User: The target is a barstar family protein from Streptomycetaceae.

Target sequence: MAGHADVGLLDAEGAEMGSYFVSGLTVLDVESSGRGAGLVDLTVALWCENALPGSGAVWELVRTGRLNRTGMWHGLTPGDRRAWLSVALWSADYQRRGKPDAEAGGSFTLDGRHIADRDTFYCAIGEAVNGPGGYFGWNLDALVDCLRRGWGATPPFTLHWESSAQAADRDGVPFGLILEILGARGVRVVLH

Starting minibinder: MRKYVRFALELDDDGNVTKVEPVVADEPPDGDYTAEVLGVEVSKDPETGRTLMKLLVRIVRRR

Reply: The structures and binding effects described here are all predicted, not measured.

User: Is binding lost with Leu55→Ala in the binder?

Reply: No, it's predicted to be preserved. Leu55, on the binder's fourth strand, rests against target Leu42 and forms a backbone hydrogen bond with it. Alanine keeps the bond but gives up the packing, and binder Lys54 loses contact with target Asp41. The larger side chain seems dispensable, but with no gain, the starting sequence remains the working design.

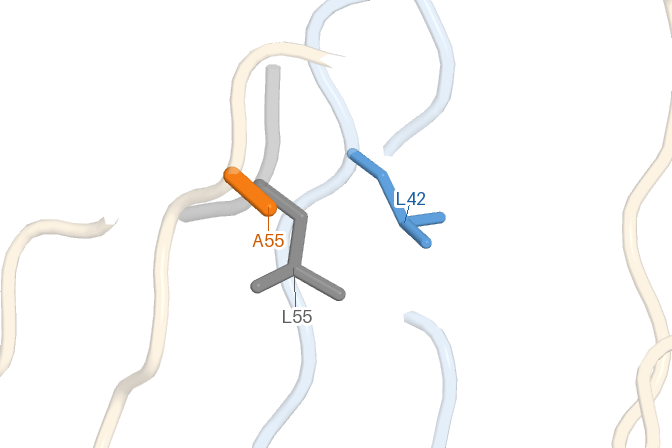
Leu55→Ala beside target Leu42, with the old side chain in gray, the new one in orange and the target in blue. In every panel, a dashed line is a polar contact in that particular model; the text counts only contacts that most of the models share.

User: Is Met53→Arg together with Leu56→Glu an upgrade or a downgrade for binding?

Reply: A predicted downgrade. On the binder's fourth strand, Met53 lies against target Tyr20 and Leu46, and Leu56 against target Arg35 and Leu39. The variant cannot be placed reliably, so its contacts are unknown. Charged side chains may suit these largely nonpolar patches poorly, though either substitution could be responsible. Neither is kept.

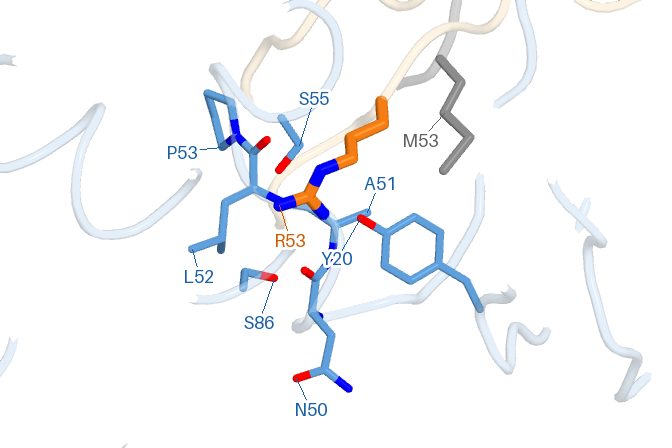
Met53→Arg laid onto the earlier design's pose, near target residues including Tyr20, Ala51, Leu52 and Pro53.

User: Briefly, what does Tyr4→Leu do to binding?

Reply: It improves predicted binding. Tyr4, on the binder's first strand, only grazes target Asp6, and leucine is similarly marginal against target Ala5 and Asp6. Such faint contacts don't explain the gain. Leu4 joins the working design.

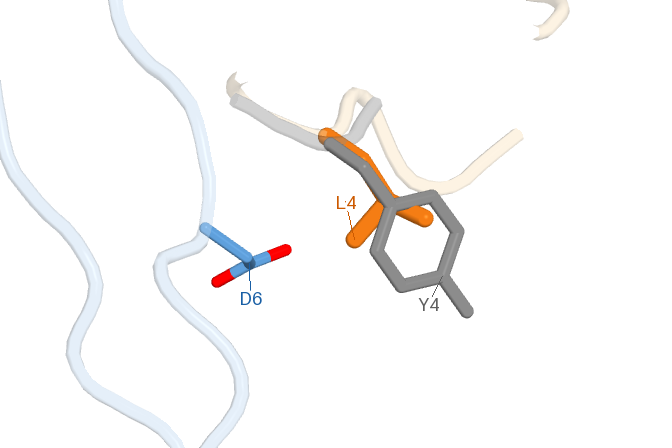
Tyr4→Leu beside target Asp6.

User: Would you estimate that Glu27→Tyr improves, impairs or maintains binding?

Reply: It likely impairs it, by a large predicted margin. Glu27 sits in a binder loop with no lasting target contact, and the tyrosine variant has no dependable bound arrangement. The contacts offer no reason why trading a charge for an aromatic ring costs so much here. Glu27 stays.

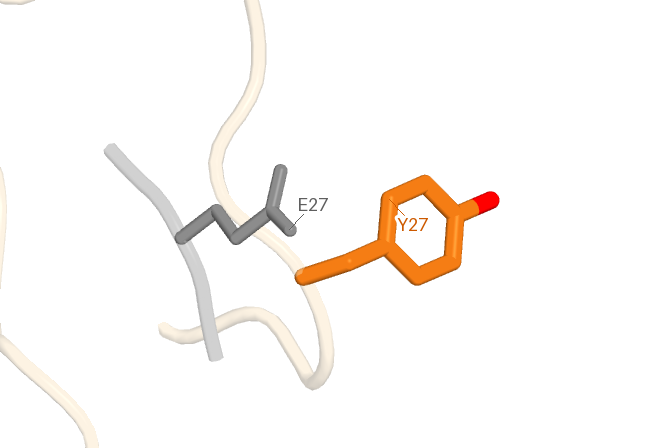
Glu27→Tyr, with no target residue close enough to be drawn.

User: Is the Phe7→Arg variant worse at binding than the working design?

Reply: Yes, it's predicted to be worse. From the binder's first strand, Phe7 reaches a hydrophobic patch made of target Leu25, Val27, Leu42 and Val44. Where the arginine variant would sit is uncertain, but burying a charge among those side chains is probably costly. The working design keeps Phe7.

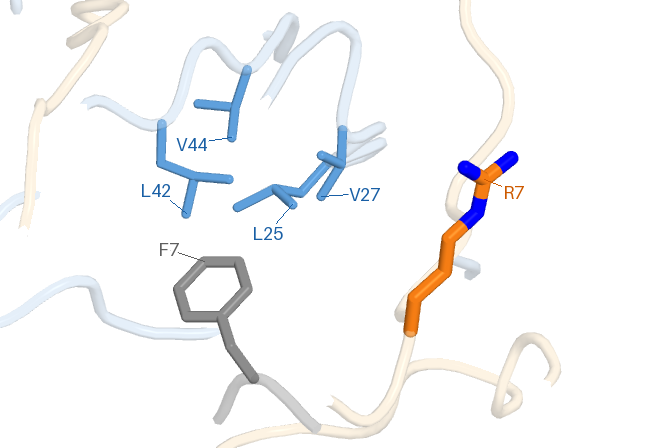
Phe7→Arg laid onto the earlier design's pose, with target Leu25, Val27, Leu42 and Val44.

User: Is binding lost with Met53→Val plus Arg58→Asn?

Reply: Yes, predicted binding declines sharply. In the working design, Met53 meets target Tyr20 and Leu46, while Arg58 leans on target Leu39. No trustworthy complex emerges for the variant. Both replacements are shorter and might fail to reach those partners, but this trial cannot divide the blame. Both are dropped.

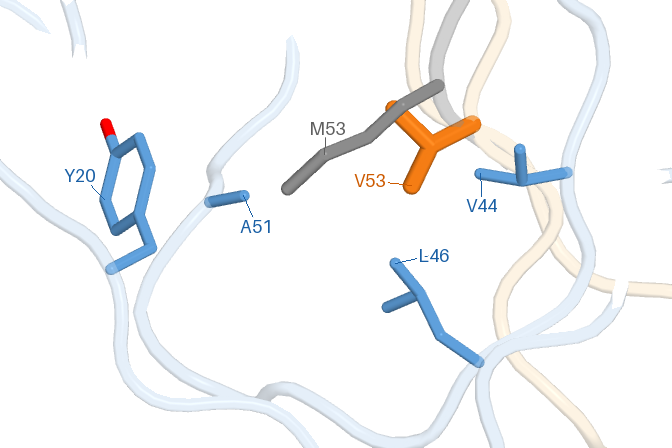
Met53→Val with target Tyr20, Val44, Leu46 and Ala51.

User: For binding to the target, is Val24→Ala an upgrade or a downgrade?

Reply: A downgrade, as modelled. Val24, on the binder's second strand, touches target Met1 and Ala5. The variant's placement is unresolved, though alanine plausibly offers too little nonpolar surface to the target's N-terminal stretch. Val24 is retained.

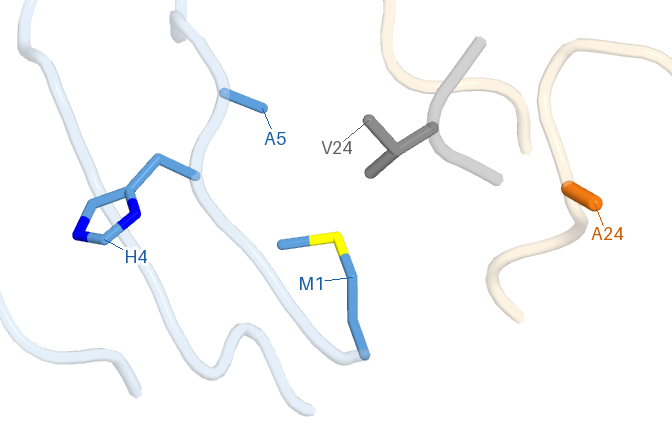
Val24→Ala laid onto the earlier design's pose, with target Met1, His4 and Ala5.

User: In brief, how does Phe7→Glu with Leu55→Ile affect binding?

Reply: It's predicted to impair it severely. Binder Phe7 and Leu55 both contact target Leu42 and Val44, and the variant yields no reliable contacts to compare. I suspect the glutamate, since arginine also fares badly at position 7 and position 55 tolerates alanine. Still, isoleucine could contribute, and neither substitution is carried forward.

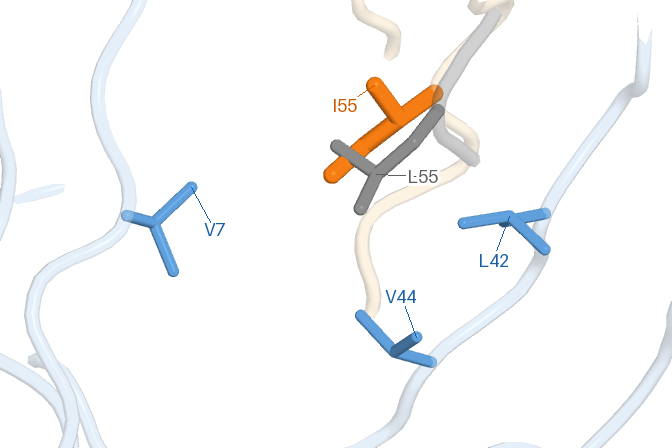
Leu55→Ile with target Val7, Leu42 and Val44.

User: Estimate whether Ile59→Pro improves, impairs or maintains binding.

Reply: It likely improves it, and the computed gain is large. Ile59, on the binder's fourth strand, touches target Val40 and makes a backbone hydrogen bond with target Gly38. Proline, which has no amide hydrogen, loses that bond but still touches Val40. Elsewhere, binder Lys3 gains target Ala5, binder Val5 exchanges target Leu25 for Val7, and binder Phe7 loses target Val27. The ring may restrain the strand's end and help the binder settle differently, though that is an inference. Pro59 enters the working design alongside Leu4.

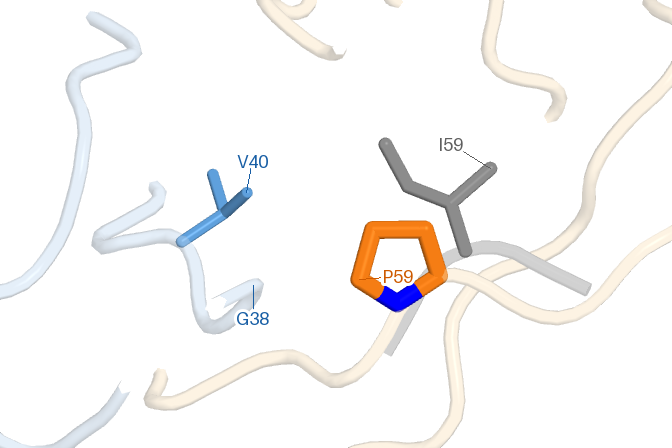
Ile59→Pro with target Gly38 and Val40.

User: Does the Arg6→Tyr variant bind worse than the working design?

Reply: No, they're predicted to be comparable. Neither side chain at this first-strand position engages the target consistently, and the lost contact between binder Lys3 and target Ala5 has no evident cost. The substitution isn't adopted in this trial.

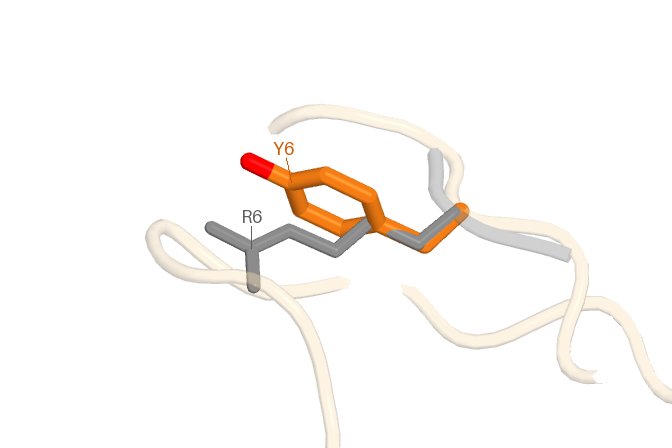
Arg6→Tyr, with no target residue near enough to show.

User: Is binding lost when Arg6→Tyr is combined with Gly31→Ala?

Reply: No, the prediction is a gain. Neither position 6 nor position 31, in a binder loop, holds a steady target contact before or after, so the contacts don't account for it. Because Tyr6 alone is neutral, Ala31 appears to matter, either by itself or together with tyrosine. Replacing a flexible glycine could steady the loop. Both substitutions join the working design.

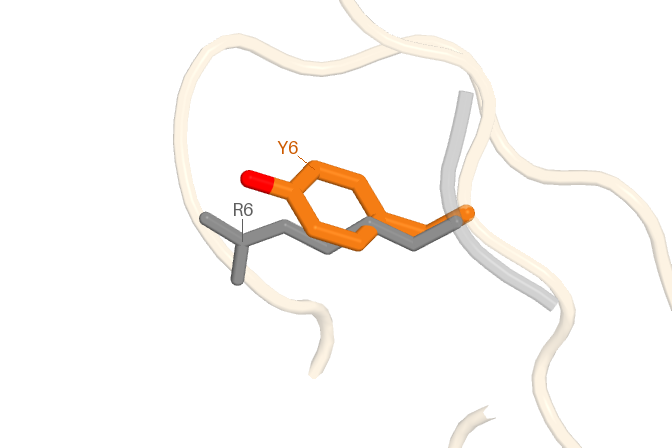
Arg6→Tyr in the paired variant, with no target residue within drawing range.

User: Is Pro22→Phe with Val42→Ala an upgrade or a downgrade?

Reply: Neither; it's a sideways move in predicted binding. On the binder's second strand, Pro22 touches target Leu25 and Val27, whereas phenylalanine touches Met1 and Leu25. On its third strand, Val42 covers target Ala51, Leu52 and Pro53, whereas alanine reaches only Ala51. Packing also shifts around binder Val5, Met53 and Leu55. The substitutions could each be harmless or could offset one another, and neither is kept.

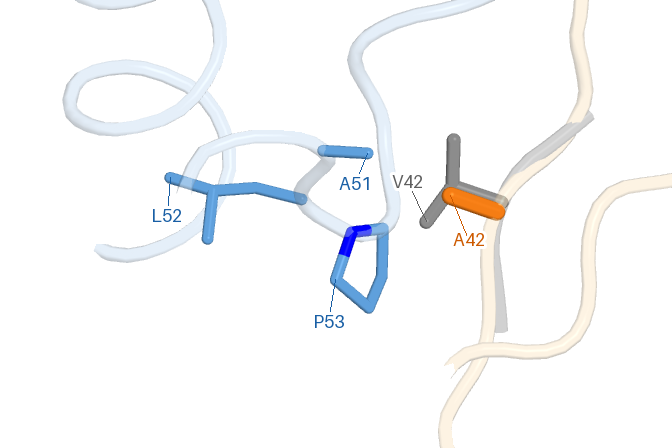
Val42→Ala with target Ala51, Leu52 and Pro53.

User: Briefly: Met53→His and binding?

Reply: It's expected to impair it. Histidine preserves the backbone hydrogen bond with target Val44 and the contact with target Leu46, but loses methionine's contact with target Tyr20. Among other shifts, binder Val40 picks up Tyr20, binder Phe7 loses target Val44, and binder Leu38 loses its backbone hydrogen bond to target Arg63. A flexible, nonpolar chain seems to fit better than a polar ring, consistent with the paired trials that put arginine or valine here. Met53 stays.

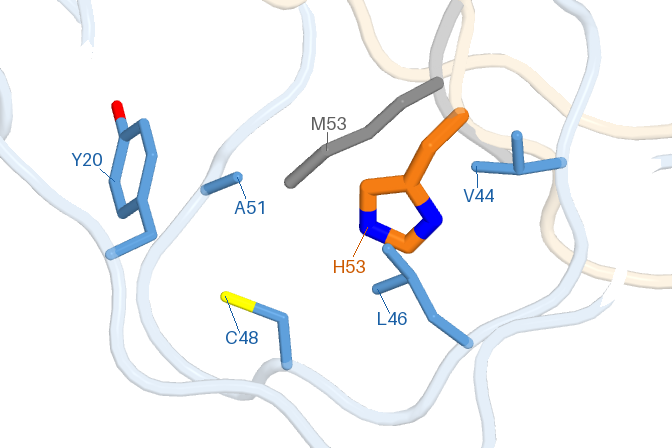
Met53→His with target Tyr20, Val44, Leu46, Cys48 and Ala51.

User: What is your estimate for Lys3→Arg plus Arg58→Gly: is binding improved, impaired or maintained?

Reply: Likely impaired, going by the prediction. On the binder's first strand, Arg3 keeps the backbone hydrogen bond with target Asp6 but lacks lysine's contact with target Ala5. Gly58 merely brushes target Gly38 and Leu39, where arginine rests against Leu39. The salt bridge from binder Lys54 to target Asp41 also goes, as do the contacts of binder Phe7 with target Val44 and binder Arg50 with target Leu46. Glycine may loosen the fourth strand, but its effect isn't isolated. Both are discarded.

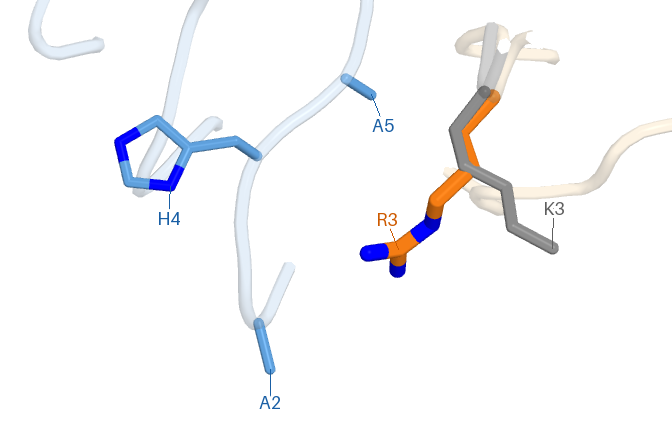
Lys3→Arg with target Ala2, His4 and Ala5.

User: Is the Lys54→Arg variant worse at binding than the working design?

Reply: No, their modelled binding is comparable. Lys54, on the binder's fourth strand, lies against target Asp41 and forms a salt bridge with it. Arginine keeps the contact without the bridge, while binder Phe7 regains target Val27. That particular ion pair doesn't look essential. The working design keeps lysine.

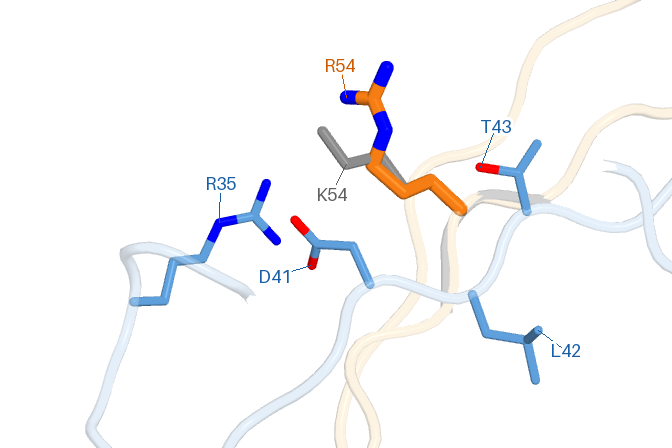
Lys54→Arg with target Arg35, Asp41, Leu42 and Thr43.

User: Is binding lost with Val5→Leu?

Reply: No, computed binding holds steady. Val5, on the binder's first strand, touches target Met1, Ala5 and Val7 and pairs through its backbone with target Asp6. Leucine retains all but the Ala5 contact. Binder Met53 gains target Cys48, while binder Lys3 and Leu55 lose target Ala5 and Val44, respectively. Either aliphatic side chain seems to serve, and valine remains.

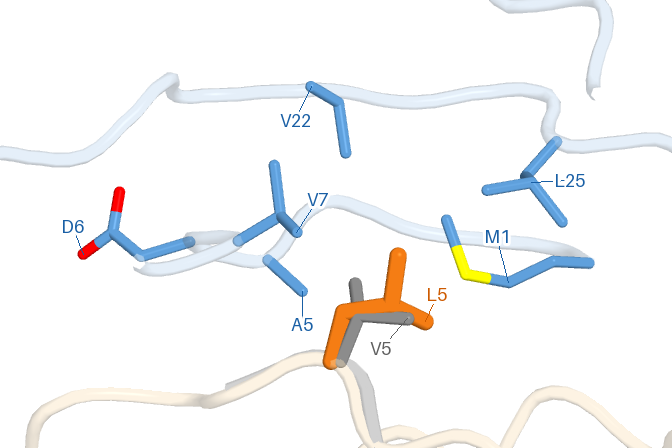
Val5→Leu with target Met1, Ala5, Asp6, Val7, Val22 and Leu25.

User: For binding, is Arg50→Tyr an upgrade or a downgrade?

Reply: Neither; the prediction is about level. Arg50, on the binder's fourth strand, hydrogen-bonds to the backbone of target Gly24 and Ala45 and lies along target Ala45, Leu46 and Trp47. Tyrosine keeps only the packing with Leu46 and Trp47. Those hydrogen bonds may add little, or the ring may compensate for them. Arg50 stays.

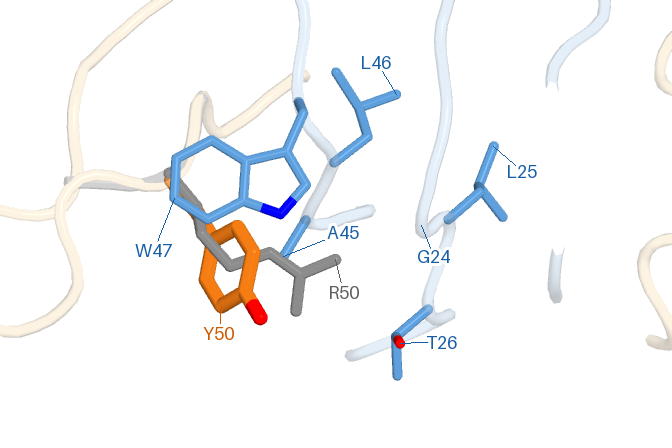
Arg50→Tyr with target Gly24, Leu25, Thr26, Ala45, Leu46 and Trp47.

User: Which design comes out best overall?

Reply: The one carrying Tyr4→Leu, Arg6→Tyr, Gly31→Ala and Ile59→Pro. It is predicted to bind far better than the start, and its interface is modelled with confidence.

Final sequence: MRKLVYFALELDDDGNVTKVEPVVADEPPDADYTAEVLGVEVSKDPETGRTLMKLLVRPVRRR

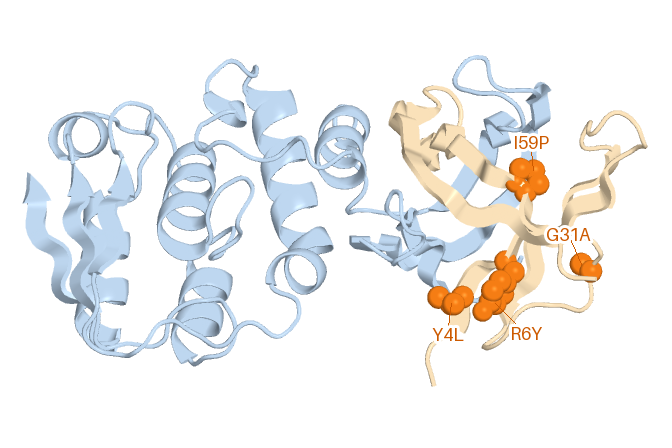
The whole final complex, with the target in pale blue, the binder in pale orange and the side chains that differ from the start as orange spheres.

User: What does this target want from a binder?

Reply: The predictions favor backbone pairing supported by nonpolar side chains. Binder Thr51, Met53, Leu55 and Val57 pair with target Leu46, Val44, Leu42 and Val40, respectively. Binder Lys3 and Val5 pair with target Asp6, and binder Val37 with target Leu10.

The clearest side-chain preferences on the binder are a large hydrophobe at 7 for the target patch around Leu42, methionine at 53 for target Tyr20 and Leu46, and valine over alanine at 24 for target Met1 and Ala5. Proline at 59, beside target Val40, is strongly favored despite costing a hydrogen bond. There is more latitude at binder positions 5, 50, 54 and 55, which accept leucine, tyrosine, arginine and alanine, respectively.

The predictions argue against a charge at binder position 7, histidine at 53 and tyrosine at 27. Shortening Arg58 or charging position 56 looks risky too, though that evidence comes only from paired substitutions. They also favor Leu4 and the Tyr6 and Ala31 combination, so binder positions with little or no target contact deserve attention as well.